Side-chain replacements in a minibinder against a Mut7-C RNAse domain-containing protein

The site on this Mut7-C RNAse domain-containing protein from Pseudomonadota posed a mixed chemical problem. Basic and acidic side chains lay alongside aromatic rings and exposed backbone, so a 66-residue minibinder had to bury nonpolar surface while accommodating groups that water already solvated well. Every structure and binding outcome described here was computed rather than measured.

Target sequence: MRAMPRFLCDEMLGQLCRYLRAAGYDALLARDGASDAQLLRQCREEGRHFLTQDTLIREHKAAHGVALALPHADLDRLIALLDEHYPLDWLSHAFTRCLLDNTILVAADAAASRRVPADALRPGEPLYQCPACGRIYWRGSHYKRMREKLAAWQAARG

Starting binder sequence: MSEFERNIEALRARYKEFAREFKRKHPELWAEAKKLAEKYAKQGWTEEDLIDEAEAERYGGVWGAR

The predicted pose of the binder on its target:
């Protein structure tokens, strides 16, 4: 039906980028020092929406239809603003991407269980890993806290 | 206050209490999280985000520490 939106977040939006990744969205974090012109070009070339806290971005003609200027606000306010502009689903694709580097997670190999605290896993609990950085992901307390936030955001959409 | 806003406030309160307990129970790991605060200082991370990342760096994983 509708393709999932892809994002590029300016360097001030690292928390938002992390939670977009937690929800399963392809979201990049801009390197410090990149110009708005460079980032807007990347967004157009890659089919990404540019999320930024620089209100002067509205003065760039290249920003029209591409950029969303966000206030300096807590995460929940930013999520509500994103929901007004994009057809997001916070749960359907959640926990499929590495929070650190955006890579799609894969099933963890046998050695991964040795790196997880023994009491953190229940029998049959799936393990995932980032093939790029090697981080192991499992459904423990951090997952539960993040999922509660994503669920609250999804419920607000109706 | 809407039901959404009430639910969000309740979650924030629980996460602040989680962070307080973590600092008390795990001072060495909290020291590691504080070092990460400088790296992520302008990115909007909360204390619980920093705690989660410190656990991920220490134990090689996220979502799992108890």
């Amino acid at each position: 039906m509708r393709a999932m939106p892809r994002f590029l977040c300016d360097e001030m939006l690292g928390q938002l980028c992390r939670y977009l990744r937690a929800a399963g969205y392809d979201a990049l974090l801009a390197r410090d020092g990149a110009s708005d012109a460079q980032l807007l070009r990347q967004c157009r070339e890659e089919g990404r929406h540019f999320l930024t806290q620089d209100t002067l971005i509205r003065e760039h003609k290249a920003a029209h239809g591409v950029a969303l200027a966000l206030p300096h606000a807590d995460l929940d306010r930013l999520i509500a603003l994103l929901d007004e502009h994009y057809p997001l689903d916070w749960l359907s694709h959640a926990f499929t991407r590495c929070l650190l580097d955006n890579t799609i997670l894969v099933a963890a190999d046998a050695a991964a269980s040795r790196r997880v605290p023994a009491d953190a896993l229940r029998p049959g609990e799936p393990l995932y890993q980032c093939p790029a950085c090697g981080r192991i992901y499992w459904r423990g307390s951090h997952y539960k806290r993040m999922r509660e936030k994503l669920a609250a955001w999804q419920a607000a959409r109706g | 206050m809407s039901e959404f806003e009430r639910n969000i406030e309740a979650l924030r309160a629980r996460y602040k209490e989680f962070a307080r307990e973590f600092k008390r129970k795990h001072p060495e790991l909290w020291a590691e999280a504080k070092k990460l605060a400088e790296k992520y200082a302008k990115q909007g991370w909360t204390e619980e985000d920093l705690i989660d990342e410190a656990e991920a760096e220490r134990y090689g994983g996220v979502w799992g520490a108890r």

In the starting model, the binder met the target through its first and third helices, the loop before the third helix, and its C-terminal tail. Each mutant was made from the parent sequence, meaning the best design up to that point.

Incorporating E53R+A56S+R66Q was predicted to reduce affinity sharply. Binder E53, in the third helix, had formed salt bridges with target R18 and R135, while binder A56 and R66 only grazed the surface. No reliable pose emerged, but repulsion from an arginine placed between two others was a plausible cause. The starting design remained the parent sequence.

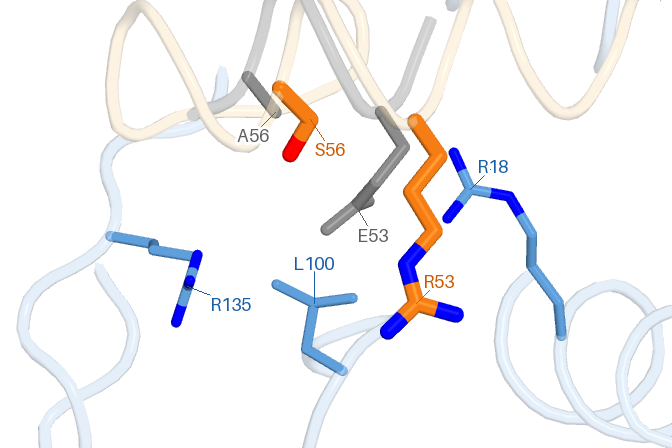
E53R+A56S near target R18, L100 and R135, with old side chains gray, new ones orange and target residues blue. In every panel, a dashed line is a polar contact in that particular model; only those that persist from model to model count as bonds in the text.

Once N7T+V62F+W63N was in the sequence, predicted affinity was much higher. In the tail, binder W63 had lain against target F95, Y137, Y143 and their neighbors. Binder F62 took over that aromatic cluster and also reached target L99 and M146, giving up the valine's backbone hydrogen bonds to target I136 and W138 for one to G140. Binder N63 rested on target W138 and bonded to the backbone of H142, while binder T7 merely brushed target A152. Better filling of the hydrophobic patch seemed the likely reason, although no replacement was tested alone. This mutant became the parent sequence.

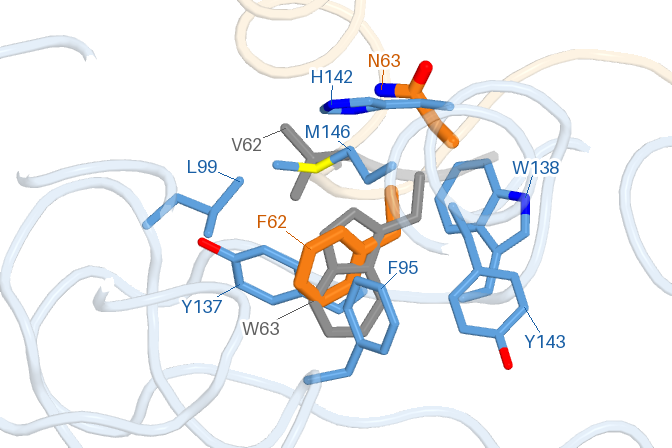
V62F+W63N among target F95, L99, Y137, W138, H142, Y143 and M146.

In the R12K+E55Y mutant, the binder's modelled hold on the target was stronger. Binder E55, in the third helix, had lacked a stable partner, whereas tyrosine settled against target W138. In the first helix, binder K12 lost the arginine's salt bridges to target D74 and D76. The added ring contact may have outweighed those ion pairs. Both replacements joined the parent sequence.

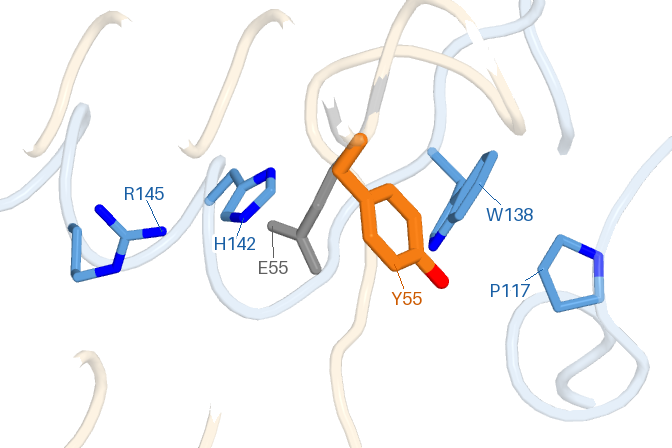
E55Y beside target P117, W138, H142 and R145.

R14E+D52A+E57R in the binder was predicted to be on par with the parent sequence, which was kept. Binder E14 faced target E148 with a like charge where there had been a salt bridge, and binder R57 came close to target R135. Binder A52 still touched target H142 but lost the aspartate's hydrogen bond to it and salt bridge to target R145. The contacts did not explain why this was tolerated.

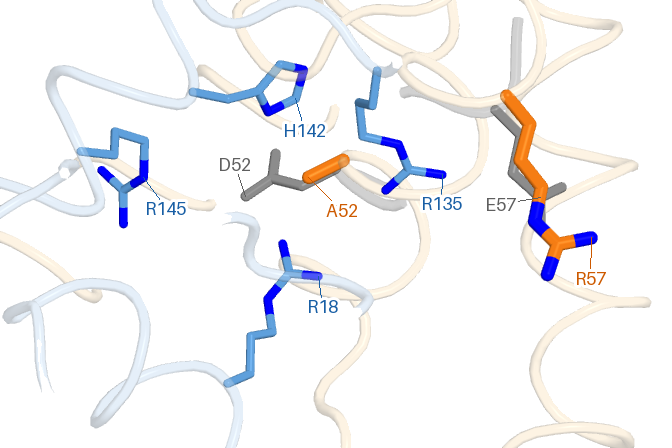
D52A+E57R near target R18, R135, H142 and R145.

Under F4M+G61V+G64T, computed binding was far worse, and the parent sequence stood. Binder F4, in the first helix, had covered target D76, A152, W153 and A156. In the tail, binder G61 had made backbone hydrogen bonds with target I136 and W138, and binder G64 had skimmed the surface. Branched side chains may have obstructed a tail shape that glycine allowed, but there was no dependable pose to check.

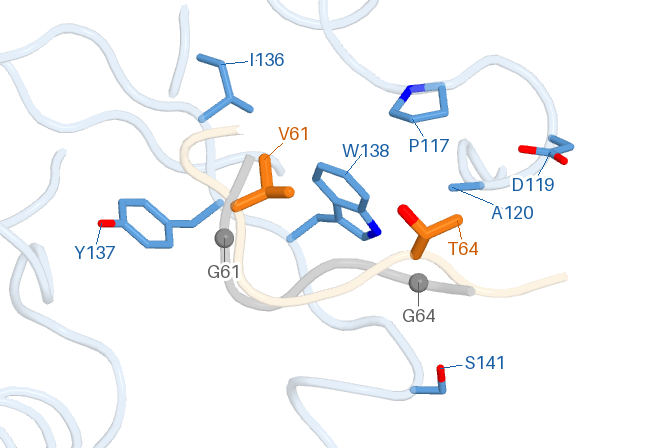
G61V+G64T near target P117, D119, I136, Y137, W138 and S141.

Incorporating I8K+L11K+E48D was expected to reduce affinity greatly, and the mutant was dropped. Binder I8 had made little contact, binder L11 had lain against target E148 and K149, and binder E48, in the third helix, had paired with target R145 and K149. The mutant could not be placed with confidence. A lysine beside target K149, or an acid too short to reach, could each have contributed.

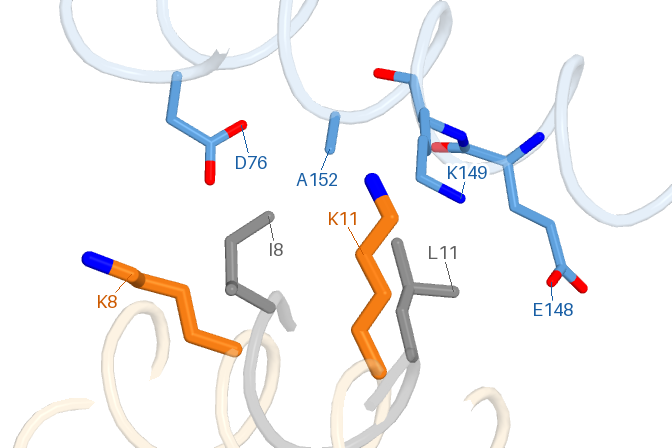
I8K+L11K laid onto the earlier design's pose, near target D76, E148, K149 and A152.

Once I8V+E48S+E53Q was in the sequence, predicted affinity was far lower, leaving the parent sequence unchanged. Binder S48 and Q53 lost the salt bridges to target R145 and K149 and to target R18 and R135, respectively, while binder V8 leaned on target D76. Glutamine is close to glutamate in size, which suggested that the missing charge mattered.

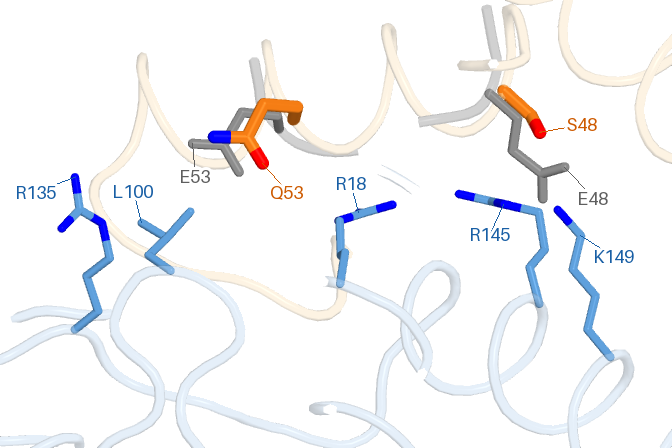
E48S+E53Q near target R18, L100, R135, R145 and K149.

In the R14E+Y15E mutant, the binder's predicted hold was weaker, and neither first-helix replacement was kept. Binder E15 gained a salt bridge to target K149, where tyrosine had only brushed target R145. Binder E14, however, again turned attraction to target E148 into a like-charge encounter. Since R14E had been tolerated earlier, its cost may have depended on the accompanying replacements.

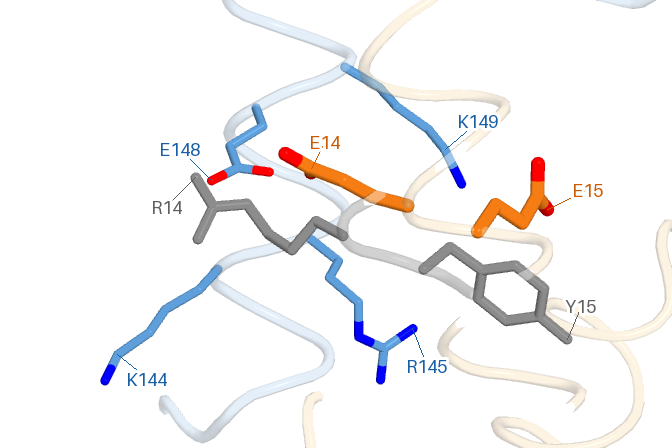
R14E+Y15E beside target K144, R145, E148 and K149.

L11A+N63Y+G64A made a much poorer predicted binder than the parent sequence and was set aside. Binder Y63 reached the target's aromatic cluster but lost the asparagine's backbone hydrogen bonds with target S141 and H142. Binder A64 met target W138, and binder A11 surrendered most of the leucine's packing. Extra ring contact apparently could not repay these losses.

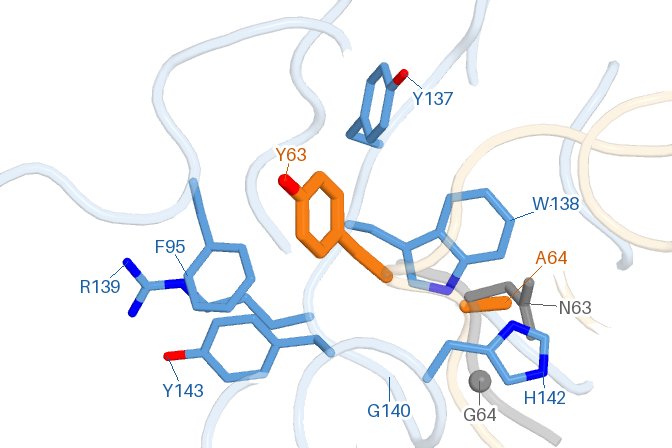
N63Y+G64A among target F95, Y137, W138, H142 and Y143.

Under F4Y+D52A, modelled binding was essentially unaffected, so the parent sequence stayed. Binder Y4 kept the ring contacts with target A152, W153 and A156, though not D76. Binder A52 again lost the polar bonds to target H142 and R145. A second neutral result with D52A suggested that those bonds were dispensable.

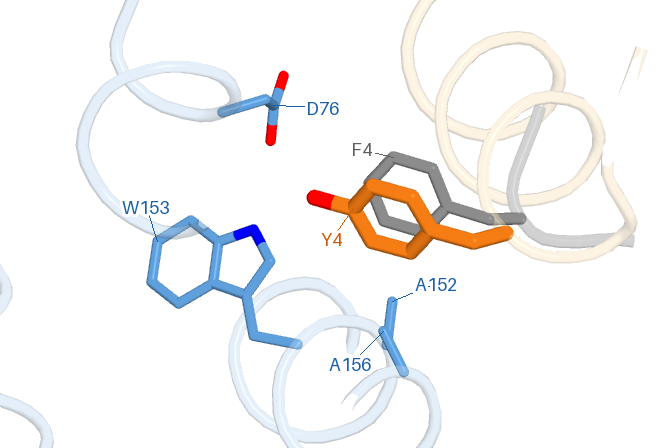
F4Y beside target D76, A152, W153 and A156.

Incorporating Y15E+F18Y+D49Y cut predicted affinity severely, and none was retained. Binder D49, in the third helix, had hydrogen-bonded to target Q15 and Y19; tyrosine lay against target R18 instead, and binder Q43 lost its backbone bonds to target G14 and Q15. Binder Y18 maintained contact with target R145, and binder E15 again paired with target K149. The bulky ring at binder position 49 may have disrupted a closely fitted polar network.

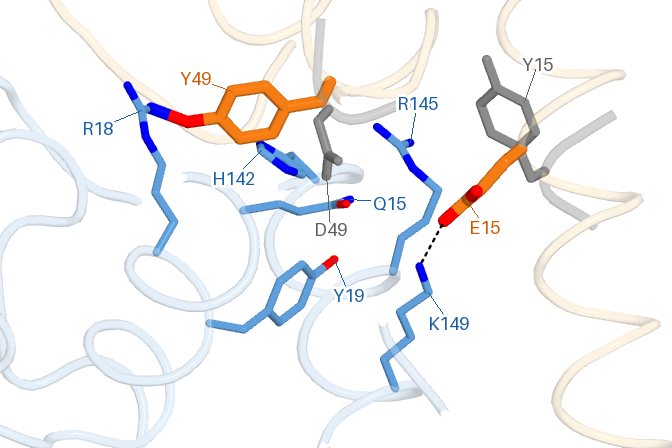
Y15E+D49Y near target Q15, R18, Y19, H142, R145 and K149.

Once R14Y+E53K+G64S was in the sequence, computed affinity was much lower, with no trustworthy pose and no change of parent sequence. The replacements removed the partner of target E148, reversed the charge facing target R18 and R135, and enlarged a tail glycine. The last two echoed earlier losses, but their effects could not be separated.

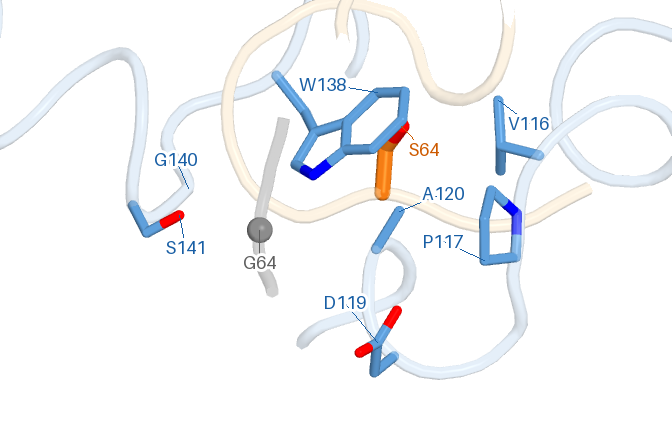
G64S laid onto the earlier design's pose, near target P117, D119, W138, G140 and S141.

In the R14L+E48I mutant, the binder's modelled hold was far weaker, and it too was dropped. Binder L14 lost touch with target E148, and binder I48 scarcely reached target R145. Nonpolar side chains seemed to sacrifice the salt bridges without supplying useful packing.

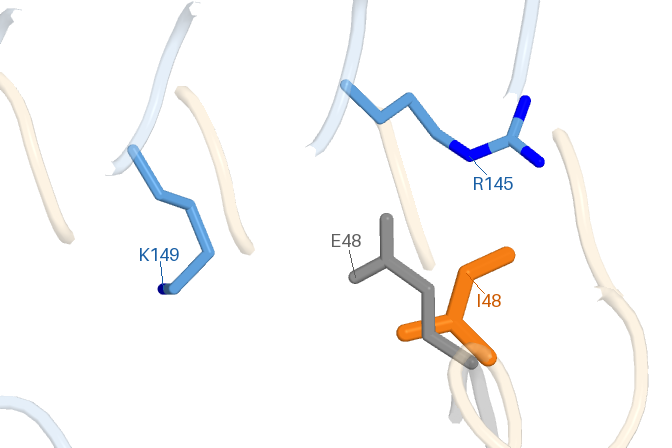
E48I beside target R145 and K149.

R14E+K42R in the binder was predicted to fall far below the parent sequence, which was retained. Binder R42, in the loop before the third helix, lay on target M12 as lysine had. Binder E14 lost the bridge to target E148, and binder F4 came away from target D76, W153 and A156. The contacts at the replaced positions did not account for so large a drop.

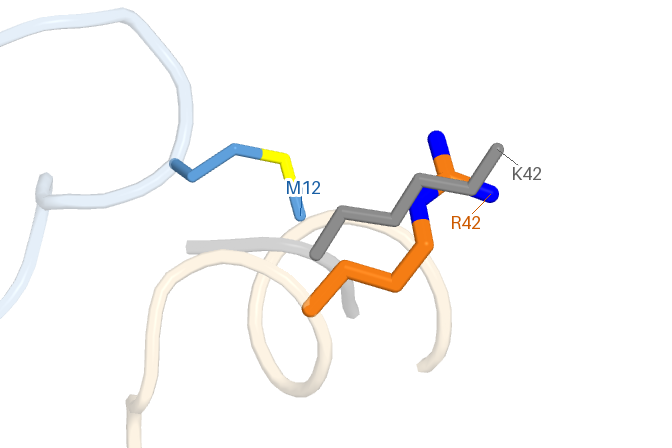
K42R beside target M12.

Under F4I+Q43S+G64V, predicted binding was far worse, and the parent sequence stood. Binder Q43 had nestled against target G14, with backbone bonds to it and to target Q15. Without a credible pose, shortening that side chain could not be distinguished from losing the ring at binder position 4 or crowding the tail.

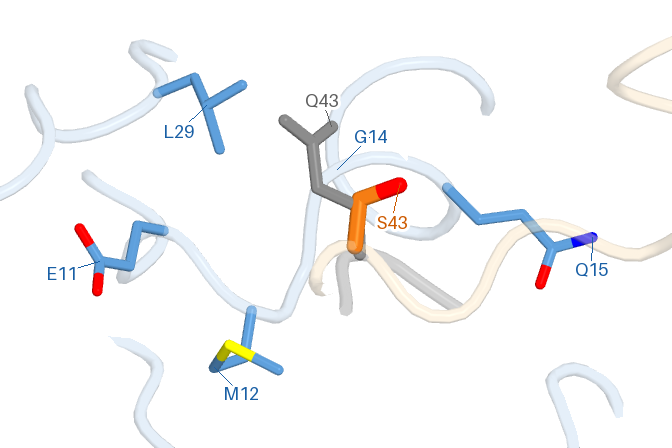
Q43S near target E11, M12, G14, Q15 and L29.

Incorporating I8M+Y59E was expected to reduce affinity greatly. Binder M8 made only glancing contacts, as isoleucine had. Binder Y59, in the third helix, had rested on target P117, which glutamate hardly touched. Binder E48 also lost target R145 and binder Y55 lost target W138, suggesting that the helix had shifted.

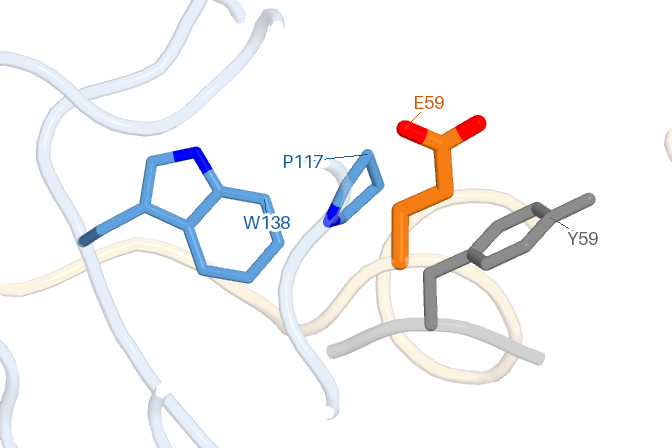
Y59E beside target P117 and W138.

The best design overall carried N7T+R12K+E55Y+V62F+W63N. Its interface was modelled with confidence, and it was predicted to bind far better than the start.

Final binder sequence: MSEFERTIEALKARYKEFAREFKRKHPELWAEAKKLAEKYAKQGWTEEDLIDEAYAERYGGFNGAR

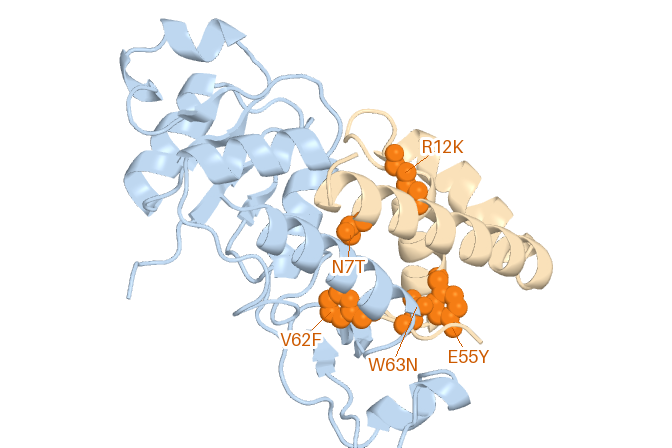
The whole final complex, with the target pale blue, the binder pale orange and side chains that differ from the start as orange spheres.

The predictions favored a binder with aromatic rings on the target's nonpolar surface and acids facing its basic residues. The rings were binder F62 in the patch around target F95, Y137 and Y143, binder Y55 on target W138, binder Y59 on target P117, and phenylalanine or tyrosine at binder position 4 against target W153. The acids were binder E48 for target R145 and K149, and binder E53 for target R18 and R135, with binder D49 hydrogen-bonding to target Q15 and Y19. The models also favored keeping binder L11 and R14 against target E148, and the backbone bonds of binder Q43, G61 and N63, whereas binder D52 appeared expendable. They disfavored neutralizing or reversing the key glutamates, enlarging the tail glycines at positions 61 and 64, and trading backbone hydrogen bonds for bulk. Because every mutant combined replacements, each of these preferences remained an inference.